Designing a nanobody against an archaeal nucleotide pyrophosphohydrolase

A surface that mixes exposed hydrocarbon with charged and polar groups is awkward to bind: a partner must cover the greasy parts without stripping water from polar atoms that it cannot pair. That was the problem at this largely helical site on the nucleotide pyrophosphohydrolase of a Candidatus Bathyarchaeota archaeon. All structures and binding effects described here were predicted by computation, and none was measured.

Target sequence: MSPCTFNEAKRLVRELVKAKGFPDDESALTQKLLWAFVELGEAADAYKKGESWNIISEELVDAIFYILDFIGLVEKTQGIEIDVDKIFLEKWKKNMERPKQYGQRRDIKRQNPSENSIEL

Starting nanobody (VHH): QVKLQESGGGLVQPGESLTLSCAVSVRFFRNYIVGWYRQAPGKQREMVASILSNGLLFYLDSVKGRFTVSRDNTKNTVKLQMNSLKPEDTAIYYCNANLKEGLGSENYWGQGTQVTVSS

The predicted pose of the binder on its target:
């Protein structure tokens, strides 16, 4: 099988959720994100304890599963499509083209005080 | 087997406070994500506050600064201190306990307790 895309991984995660009967209504949206945070914490703990790279990687993959599951549940509950691969590539391209910060954060442009606008 | 029992709901005036409590009869209570959800008539159930197993806290934006969630891993209890109550806080409040199961989870809900803030 060819490499798994993010959209394919999302589909597989959603299949698993349906096949196992895991919670899959709108109230589960928050819980999927919360479990992603827990799995990231488990990966950090594993790293601090010097556990194997395989164990650390499995915890990170668990977090990825919950993240993709969340995106798929948003699609289901909102009736929309979210192209994760497209979003990833667009963000990657913008960041590769973005110059390293070179002074625009150092110099906040002077503005007329009466405007009350500050750009970051 | 798994029992969640809420208490502390009632009828209050705007600006008053209530404390909700939930007793959770499970083993390894500290491994659960626990918290409170609410459902107003005609609306979807929404998360109000959650405490992760690692201690992180999450709040619905409209209750931040007014509500405080806490857990006691010795007594297996979850509490929600609700201050500065508003009519829009009127809802049935549900205790929730959620435990990882494979790459999903198992959800446990209490029966709910009514909070009514008169206008």
């Amino acid at each position: 099988m060819s490499p798994c895309t993010f959209n394919e991984a999302k589909r597989l995660v959603r299949e698993l959720v349906k096949a196992k009967g895991f919670p899959d209504d709108e109230s589960a949206l928050t819980q999927k994100l919360l479990w992603a945070f827990v799995e990231l914490g488990e990966a950090a703990d594993a790293y601090k304890k010097g556990e194997s790279w395989n164990i650390i990687s499995e915890e990170l993959v668990d977090a990825i599963f919950y993240i993709l599951d969340f995106i798929g549940l948003v699609e289901k509950t909102q009736g929309i499509e979210i192209d994760v691969d497209k979003i990833f590539l667009e963000k990657w391209k913008k960041n590769m083209e973005r110059p390293k910060q070179y002074g625009q954060r150092r110099d906040i442009k002077r503005q007329n005080p009466s405007e009350n606008s500050i750009e970051l | 087997q798994v029992k969640l029992q809420e208490s502390g709901g009632g009828l209050v005036q705007p600006g008053e406070s209530l404390t909700l409590s939930c007793a959770v009869s499970v083993r390894f209570f500290r491994n659960y994500i626990v918290g409170w959800y609410r459902q107003a008539p005609g609306k979807q159930r929404e998360m109000v506050a959650s405490i992760l197993s690692n201690g992180l806290l999450f709040y619905l934006d409209s209750v931040k600064g007014r509500f405080t969630v806490s857990r006691d891993n010795t007594k297996n209890t979850v509490k929600l201190q609700m201050n500065s109550l508003k009519p829009e806080d009127t809802a049935i409040y549900y205790c929730n306990a959620n435990l990882k199961e494979g790459l999903g989870s198992e959800n446990y809900w209490g029966q709910g307790t009514q909070v009514t803030v008169s206008s």

Residues were numbered sequentially along each chain, not by an antibody scheme. Each candidate was made from, and compared with, the best design so far, called the working design. The starting nanobody could not be placed reliably on the target.

1. Leu52, in the binder's CDR2 loop, was mutated to Asn, exchanging hydrocarbon for an amide of similar size. The leucine had no assignable contacts. Predicted affinity fell, and the mutation was dropped. This candidate also lacked a reliable pose, so no contact could explain the loss.

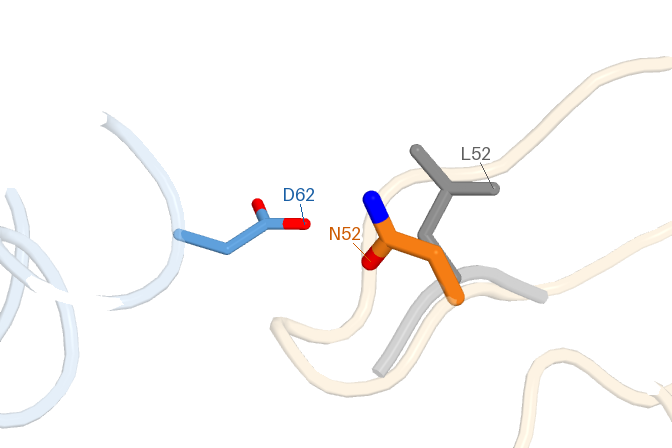
Leu52 to Asn near target Asp62, with the old binder overlaid on the new pose, the old side chain gray, the new one orange and the target residue blue. Dashes in these pictures mark polar contacts in a single prediction; some don't hold up in repeat predictions, and the text doesn't count them.

2. Phe58 to Met replaced a CDR2 aromatic ring, its partners unknown, with a flexible nonpolar chain. The mutation was predicted to be neutral. The binder's placement remained uncertain, and the starting sequence stayed as the working design.

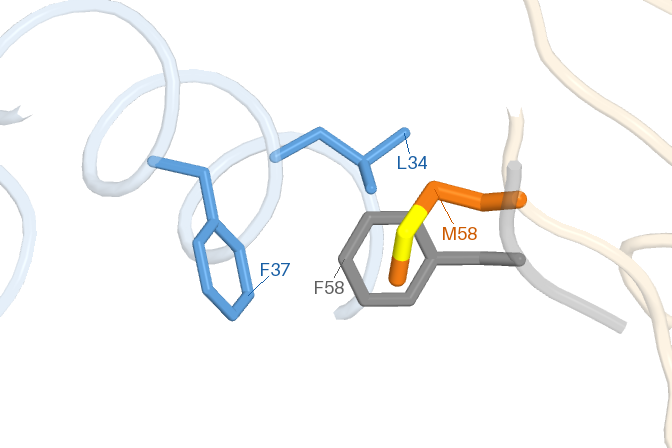
Phe58 to Met, with target Leu34 and Phe37.

3. In CDR3, Gly102 to Ile added a branched side chain at a position with no established contacts. This candidate was expected to be a weaker binder and was set aside. Isoleucine may have restricted the loop's backbone, but there was no dependable pose to support that idea.

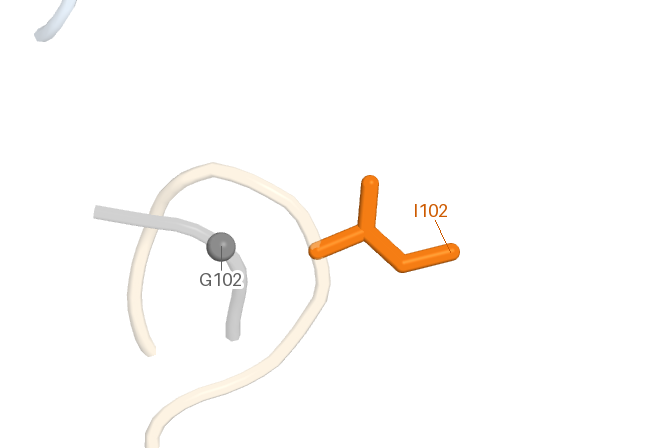
Gly102 to Ile, with no target residue near enough to draw.

4. Leu52 to Met exchanged the branched leucine, still without defined partners, for a longer, unbranched chain. Predicted affinity rose, and this became the working design. The binder now adopted a credible pose, with Met52 against target Leu34 and Val38. A pliable nonpolar chain plausibly fitted these side chains, one helical turn apart, better than leucine or the polar asparagine did.

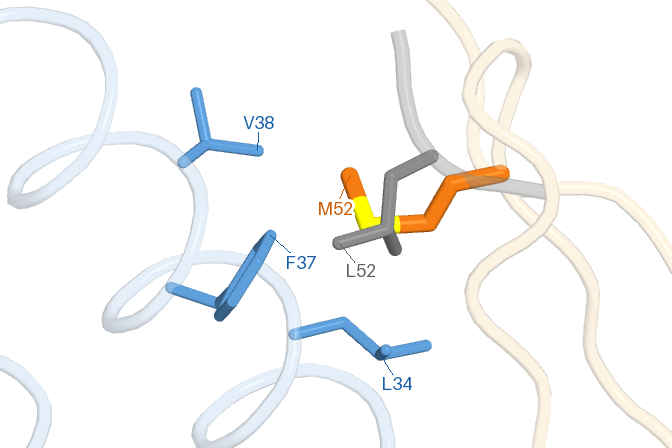
Leu52 to Met beside target Leu34, Phe37 and Val38.

5. Phe29 to Asp and Ile33 to Met in CDR1 came with Met52 to Leu. Phe29 had made no consistent contact, Ile33 had rested on target Leu34 and Trp35, and Met52 on Leu34 and Val38. The combination was predicted to be neutral and was not kept. Asp29 stayed free, Met33 retained the isoleucine's partners, and Leu52 met target Leu34, Phe37 and Val38. Leucine was therefore tolerable in this setting, although opposing effects could have cancelled.

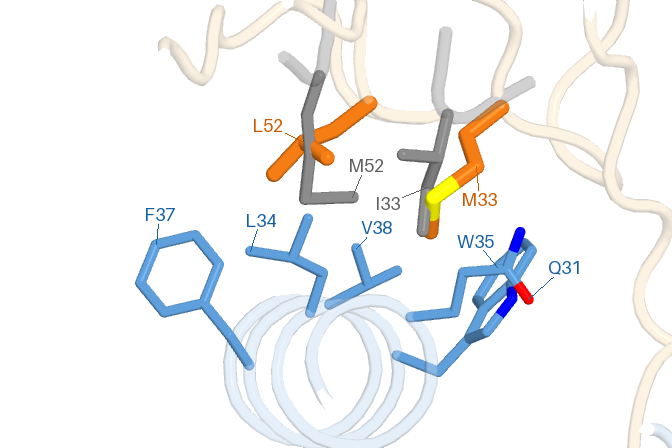
Ile33 to Met and Met52 to Leu, with target Gln31, Leu34, Trp35, Phe37 and Val38.

6. This candidate combined Leu56 to Phe in CDR2 with Leu99 to Met and Asn107 to Tyr in CDR3. Leu56 had lain against target Leu34 and Phe37, Leu99 had grazed Trp35, and Asn107 had hydrogen-bonded to Gln31. Predicted affinity fell sharply, the pose became uncertain, and all three were discarded. A bulky tyrosine may have disrupted the bond to Gln31, though no mutation could be singled out.

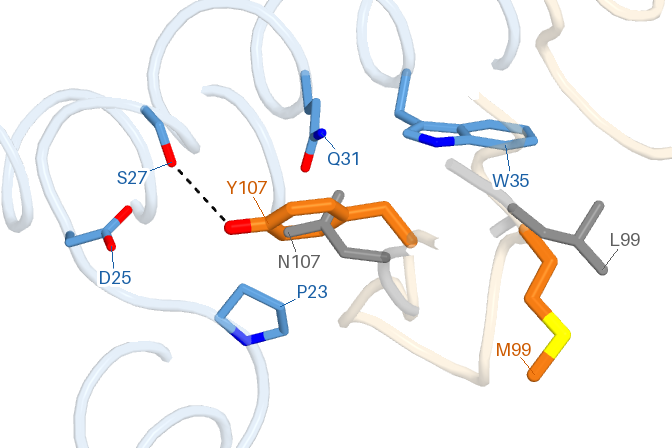
Asn107 to Tyr and Leu99 to Met near target Ser27, Gln31 and Trp35.

7. Phe29 to Asp, Asn31 to Lys and Ile33 to Met were made together in CDR1. Phe29 had lacked a steady partner, Asn31 had only brushed target Trp35, and Ile33 had contacted Leu34 and Trp35. The set was predicted to be beneficial and was carried forward. Lys31 lay against target Trp35 and Glu42 and formed salt bridges with Glu39 and Glu59. Met33 added target Gln31 to its partners, while Asp29 remained unengaged. Lysine seemed well suited here, offering methylenes to the indole and a positive tip to the acids, but its share of the gain was not isolated.

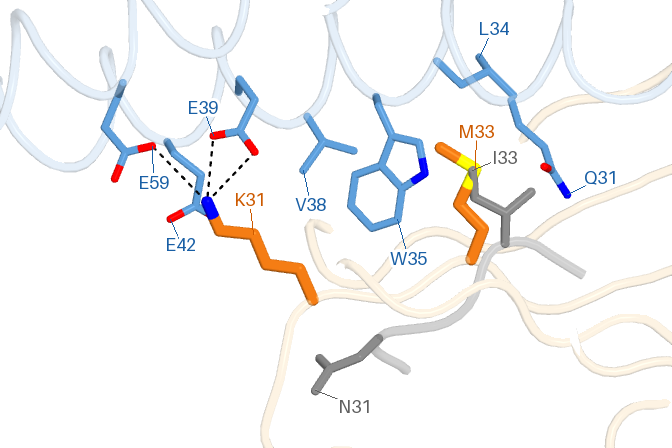
Ile33 to Met and Asn31 to Lys, with target Leu34, Trp35, Glu39, Glu42 and Glu59.

8. Leu56, then touching target Phe37, was mutated to Tyr. Predicted affinity was essentially unchanged, so leucine stayed. Tyr56 met the same phenylalanine, suggesting that its ring and hydroxyl found little extra to do.

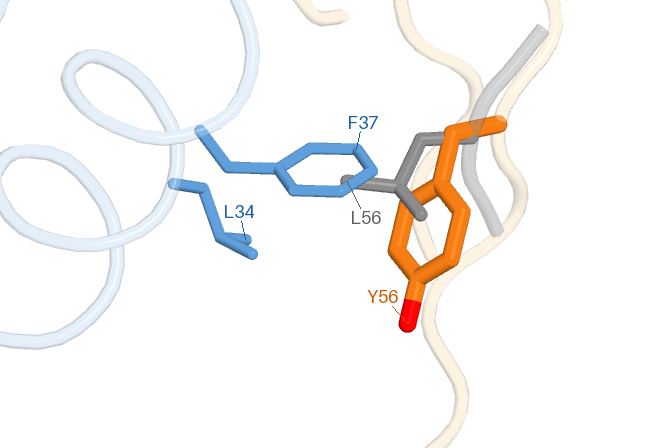
Leu56 to Tyr beside target Leu34 and Phe37.

9. Lys100 to Leu and Gly104 to Val both altered CDR3. Lys100 had contacted target Trp35, with a salt bridge to Glu39 and a hydrogen bond to Tyr66, and the Gly104 backbone had also bonded to Tyr66. The candidate was expected to be a stronger binder and became the working design. Leu100 kept only Trp35, while Val104 settled against target Leu16, Val17 and Lys20, and the backbone of binder Leu103 bonded to Tyr66. The newly covered nonpolar surface probably outweighed the lost polar interactions.

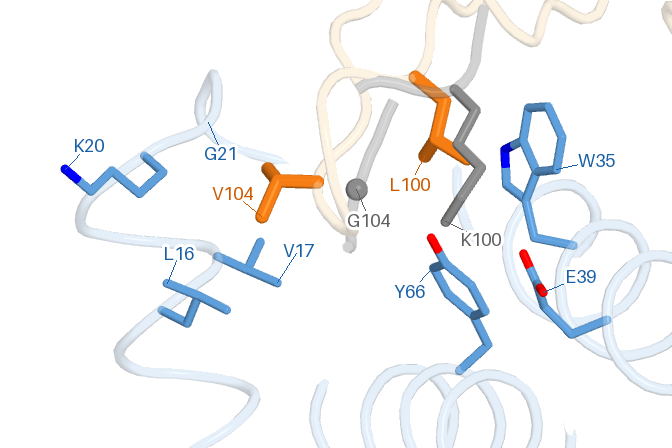
Gly104 to Val and Lys100 to Leu, with target Leu16, Val17, Lys20, Trp35, Glu39 and Tyr66.

10. Met52 to Leu, Leu56 to Tyr and Val104 to Gly were combined. Met52 had covered target Leu34 and Val38, Leu56 had skimmed Leu34, and Val104 had sat on Leu16, Val17 and Lys20. Predicted affinity fell, leaving the working design unchanged. Tyr56 reached target Leu34 and Phe37, but Leu52 lost Val38 and Gly104 only grazed Phe22 and Tyr66. Reduced packing at two places was the likely cost.

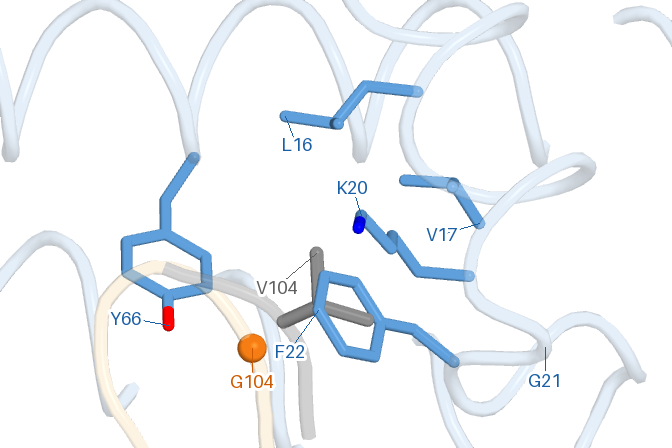
Val104 to Gly, with target Leu16, Val17, Lys20, Phe22 and Tyr66.

11. Val104 to Gly alone removed the side chain that had rested on target Leu16, Val17 and Lys20. The mutation was predicted to be strongly deleterious, and valine was retained. Glycine recovered its backbone hydrogen bond to target Tyr66, apparently a poor substitute for the packing. This isolated the importance of Val104, whose branching may also have steadied the loop.

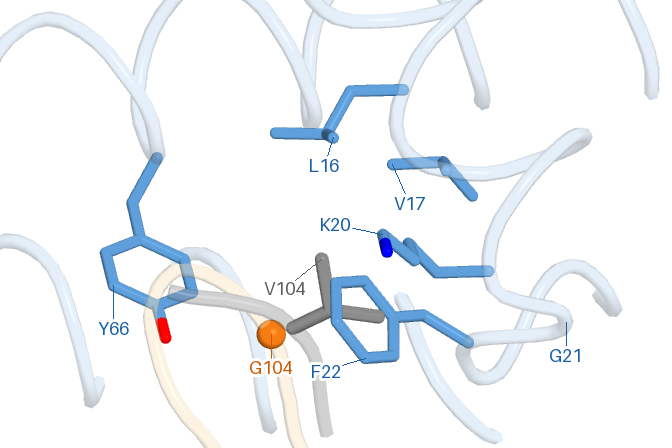
Val104 to Gly near target Leu16, Val17, Lys20 and Tyr66.

12. Asn96 to Glu, Gly102 to Leu and Leu103 to Asp all lay in CDR3. Asn96 had hydrogen-bonded to target Gln31, Gly102 had brushed Tyr66, and Leu103 had nestled against Asp62, Phe65 and Tyr66. Expected to be a much weaker binder, the candidate had no reliable pose and was dropped. Placing a carboxylate beside target Asp62 and two aromatic rings was a plausible cause, although the other mutations could have contributed.

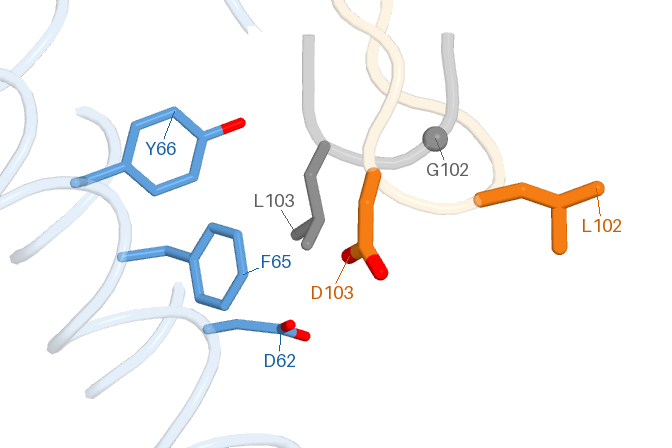
Leu103 to Asp and Gly102 to Leu, with target Asp62, Phe65 and Tyr66.

13. Phe58 to Ile accompanied Asn98 to Asp and Val104 to Gly. Phe58 had contacted target Thr30 and Leu34, Asn98 in CDR3 had hydrogen-bonded to Gln31 and Trp35, and Val104 had covered the patch around Leu16. Predicted affinity fell steeply, and the candidate, which could not be placed with confidence, was rejected. Losing the valine might have sufficed, so little could be inferred about the other two positions.

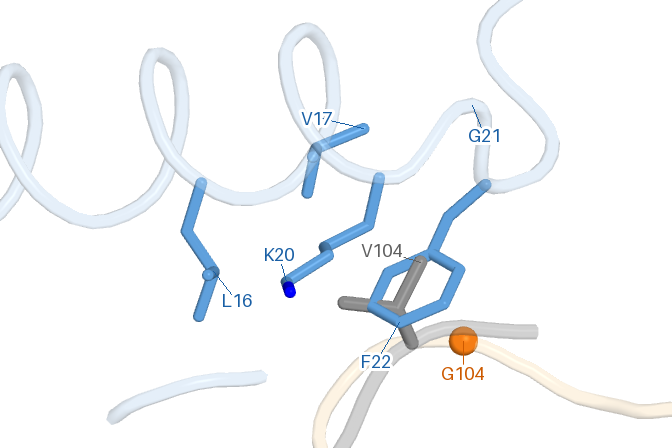
Val104 to Gly beside target Leu16, Val17, Lys20, Gly21 and Phe22.

14. Lys31 to Trp was paired with Tyr59 to Asn. Lys31 had lain on target Trp35, its salt bridges by now going to Glu39 and Glu42, whereas Tyr59 in CDR2 had no lasting contact. The pair was predicted to be highly deleterious and was not adopted. No dependable pose remained. Tryptophan could not have replaced the lysine's charge, a likely penalty, but Asn59 might also have disturbed the nanobody itself.

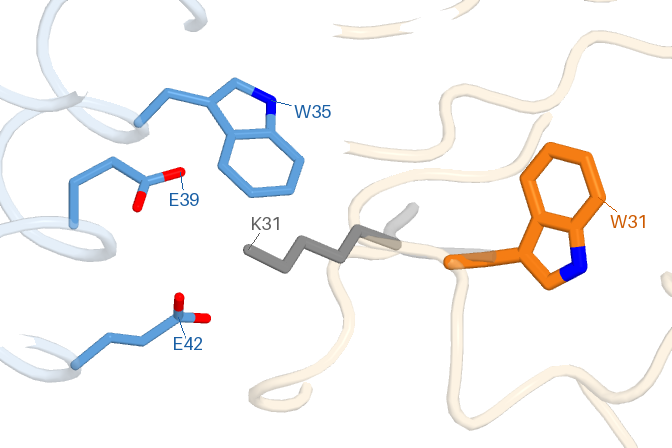
Lys31 to Trp, with target Trp35, Glu39 and Glu42.

15. Met52 to Leu and Val104 to Gly changed the residues that had covered target Leu34 and Val38, and Leu16, Val17 and Lys20, respectively. This candidate was expected to be a weaker binder and was discarded. Leu52 kept only Leu34, and the Gly104 backbone bonded to target Tyr66. Lost packing again seemed responsible, though the contacts did not explain why the penalty was smaller than for Val104 to Gly alone.

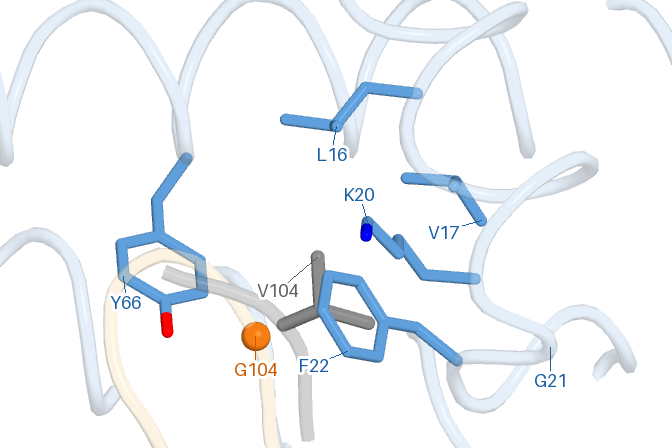
Val104 to Gly, shown with target Leu16, Val17, Lys20 and Tyr66.

16. Met52 to Leu came with Leu56 to Tyr. Met52 had spanned target Leu34 and Val38, while Leu56 had lightly touched Leu34. Predicted affinity fell, and neither mutation was kept. Tyr56 met target Leu34 and Phe37, but Leu52 lost Val38, and binder Val104 traded Leu16 and Val17 for Phe22. Since Tyr56 alone had appeared neutral earlier, the shorter reach of Leu52 was the likelier cause.

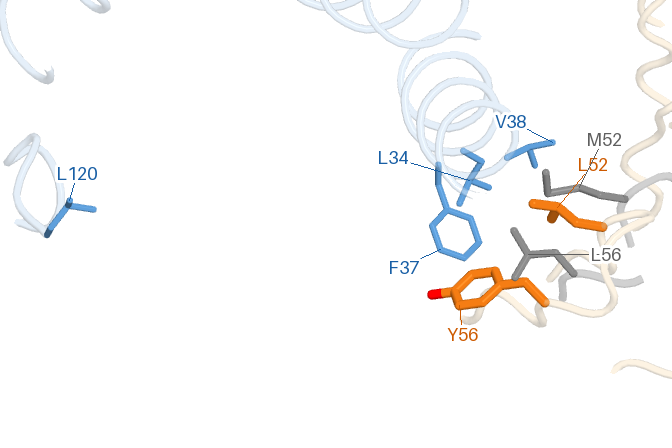
Met52 to Leu and Leu56 to Tyr, with target Leu34, Phe37 and Val38.

The best design overall was candidate 9, carrying Phe29 to Asp, Asn31 to Lys, Ile33 to Met, Leu52 to Met, Lys100 to Leu and Gly104 to Val. It was expected to be a far stronger binder than the starting nanobody, although its interface was modelled with only moderate confidence.

Final sequence: QVKLQESGGGLVQPGESLTLSCAVSVRFDRKYMVGWYRQAPGKQREMVASIMSNGLLFYLDSVKGRFTVSRDNTKNTVKLQMNSLKPEDTAIYYCNANLLEGLVSENYWGQGTQVTVSS

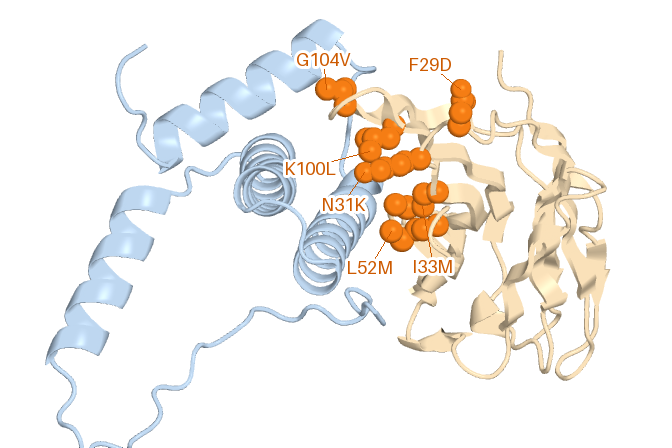
The final complex, with the target pale blue, the binder pale orange and side chains that differ from the start as orange spheres.

The predictions favored nonpolar side chains on two target patches: valine at binder position 104 against Leu16, Val17 and Lys20, and methionine at 52 across Leu34 and Val38. Single mutations supported both. Evidence from combined mutations pointed, less firmly, to lysine at 31 beside target Glu39 and Glu42, leucine at 103 against Phe65 and Tyr66, and small neutral amides at 96, 98 and 107 to hydrogen-bond with Gln31. Binder Met33, Met47, Phe58 and Leu100 added nonpolar cover around target Leu34 and Trp35, while framework Tyr37 and Gln44 supplied further hydrogen bonds.

The predictions disfavored glycine at binder position 104, asparagine at 52 and isoleucine at 102, and gave no reward for tyrosine at 56. More tentatively, they argued against removing the positive charge at 31 or putting acids into CDR3 where it met target Gln31 and Asp62.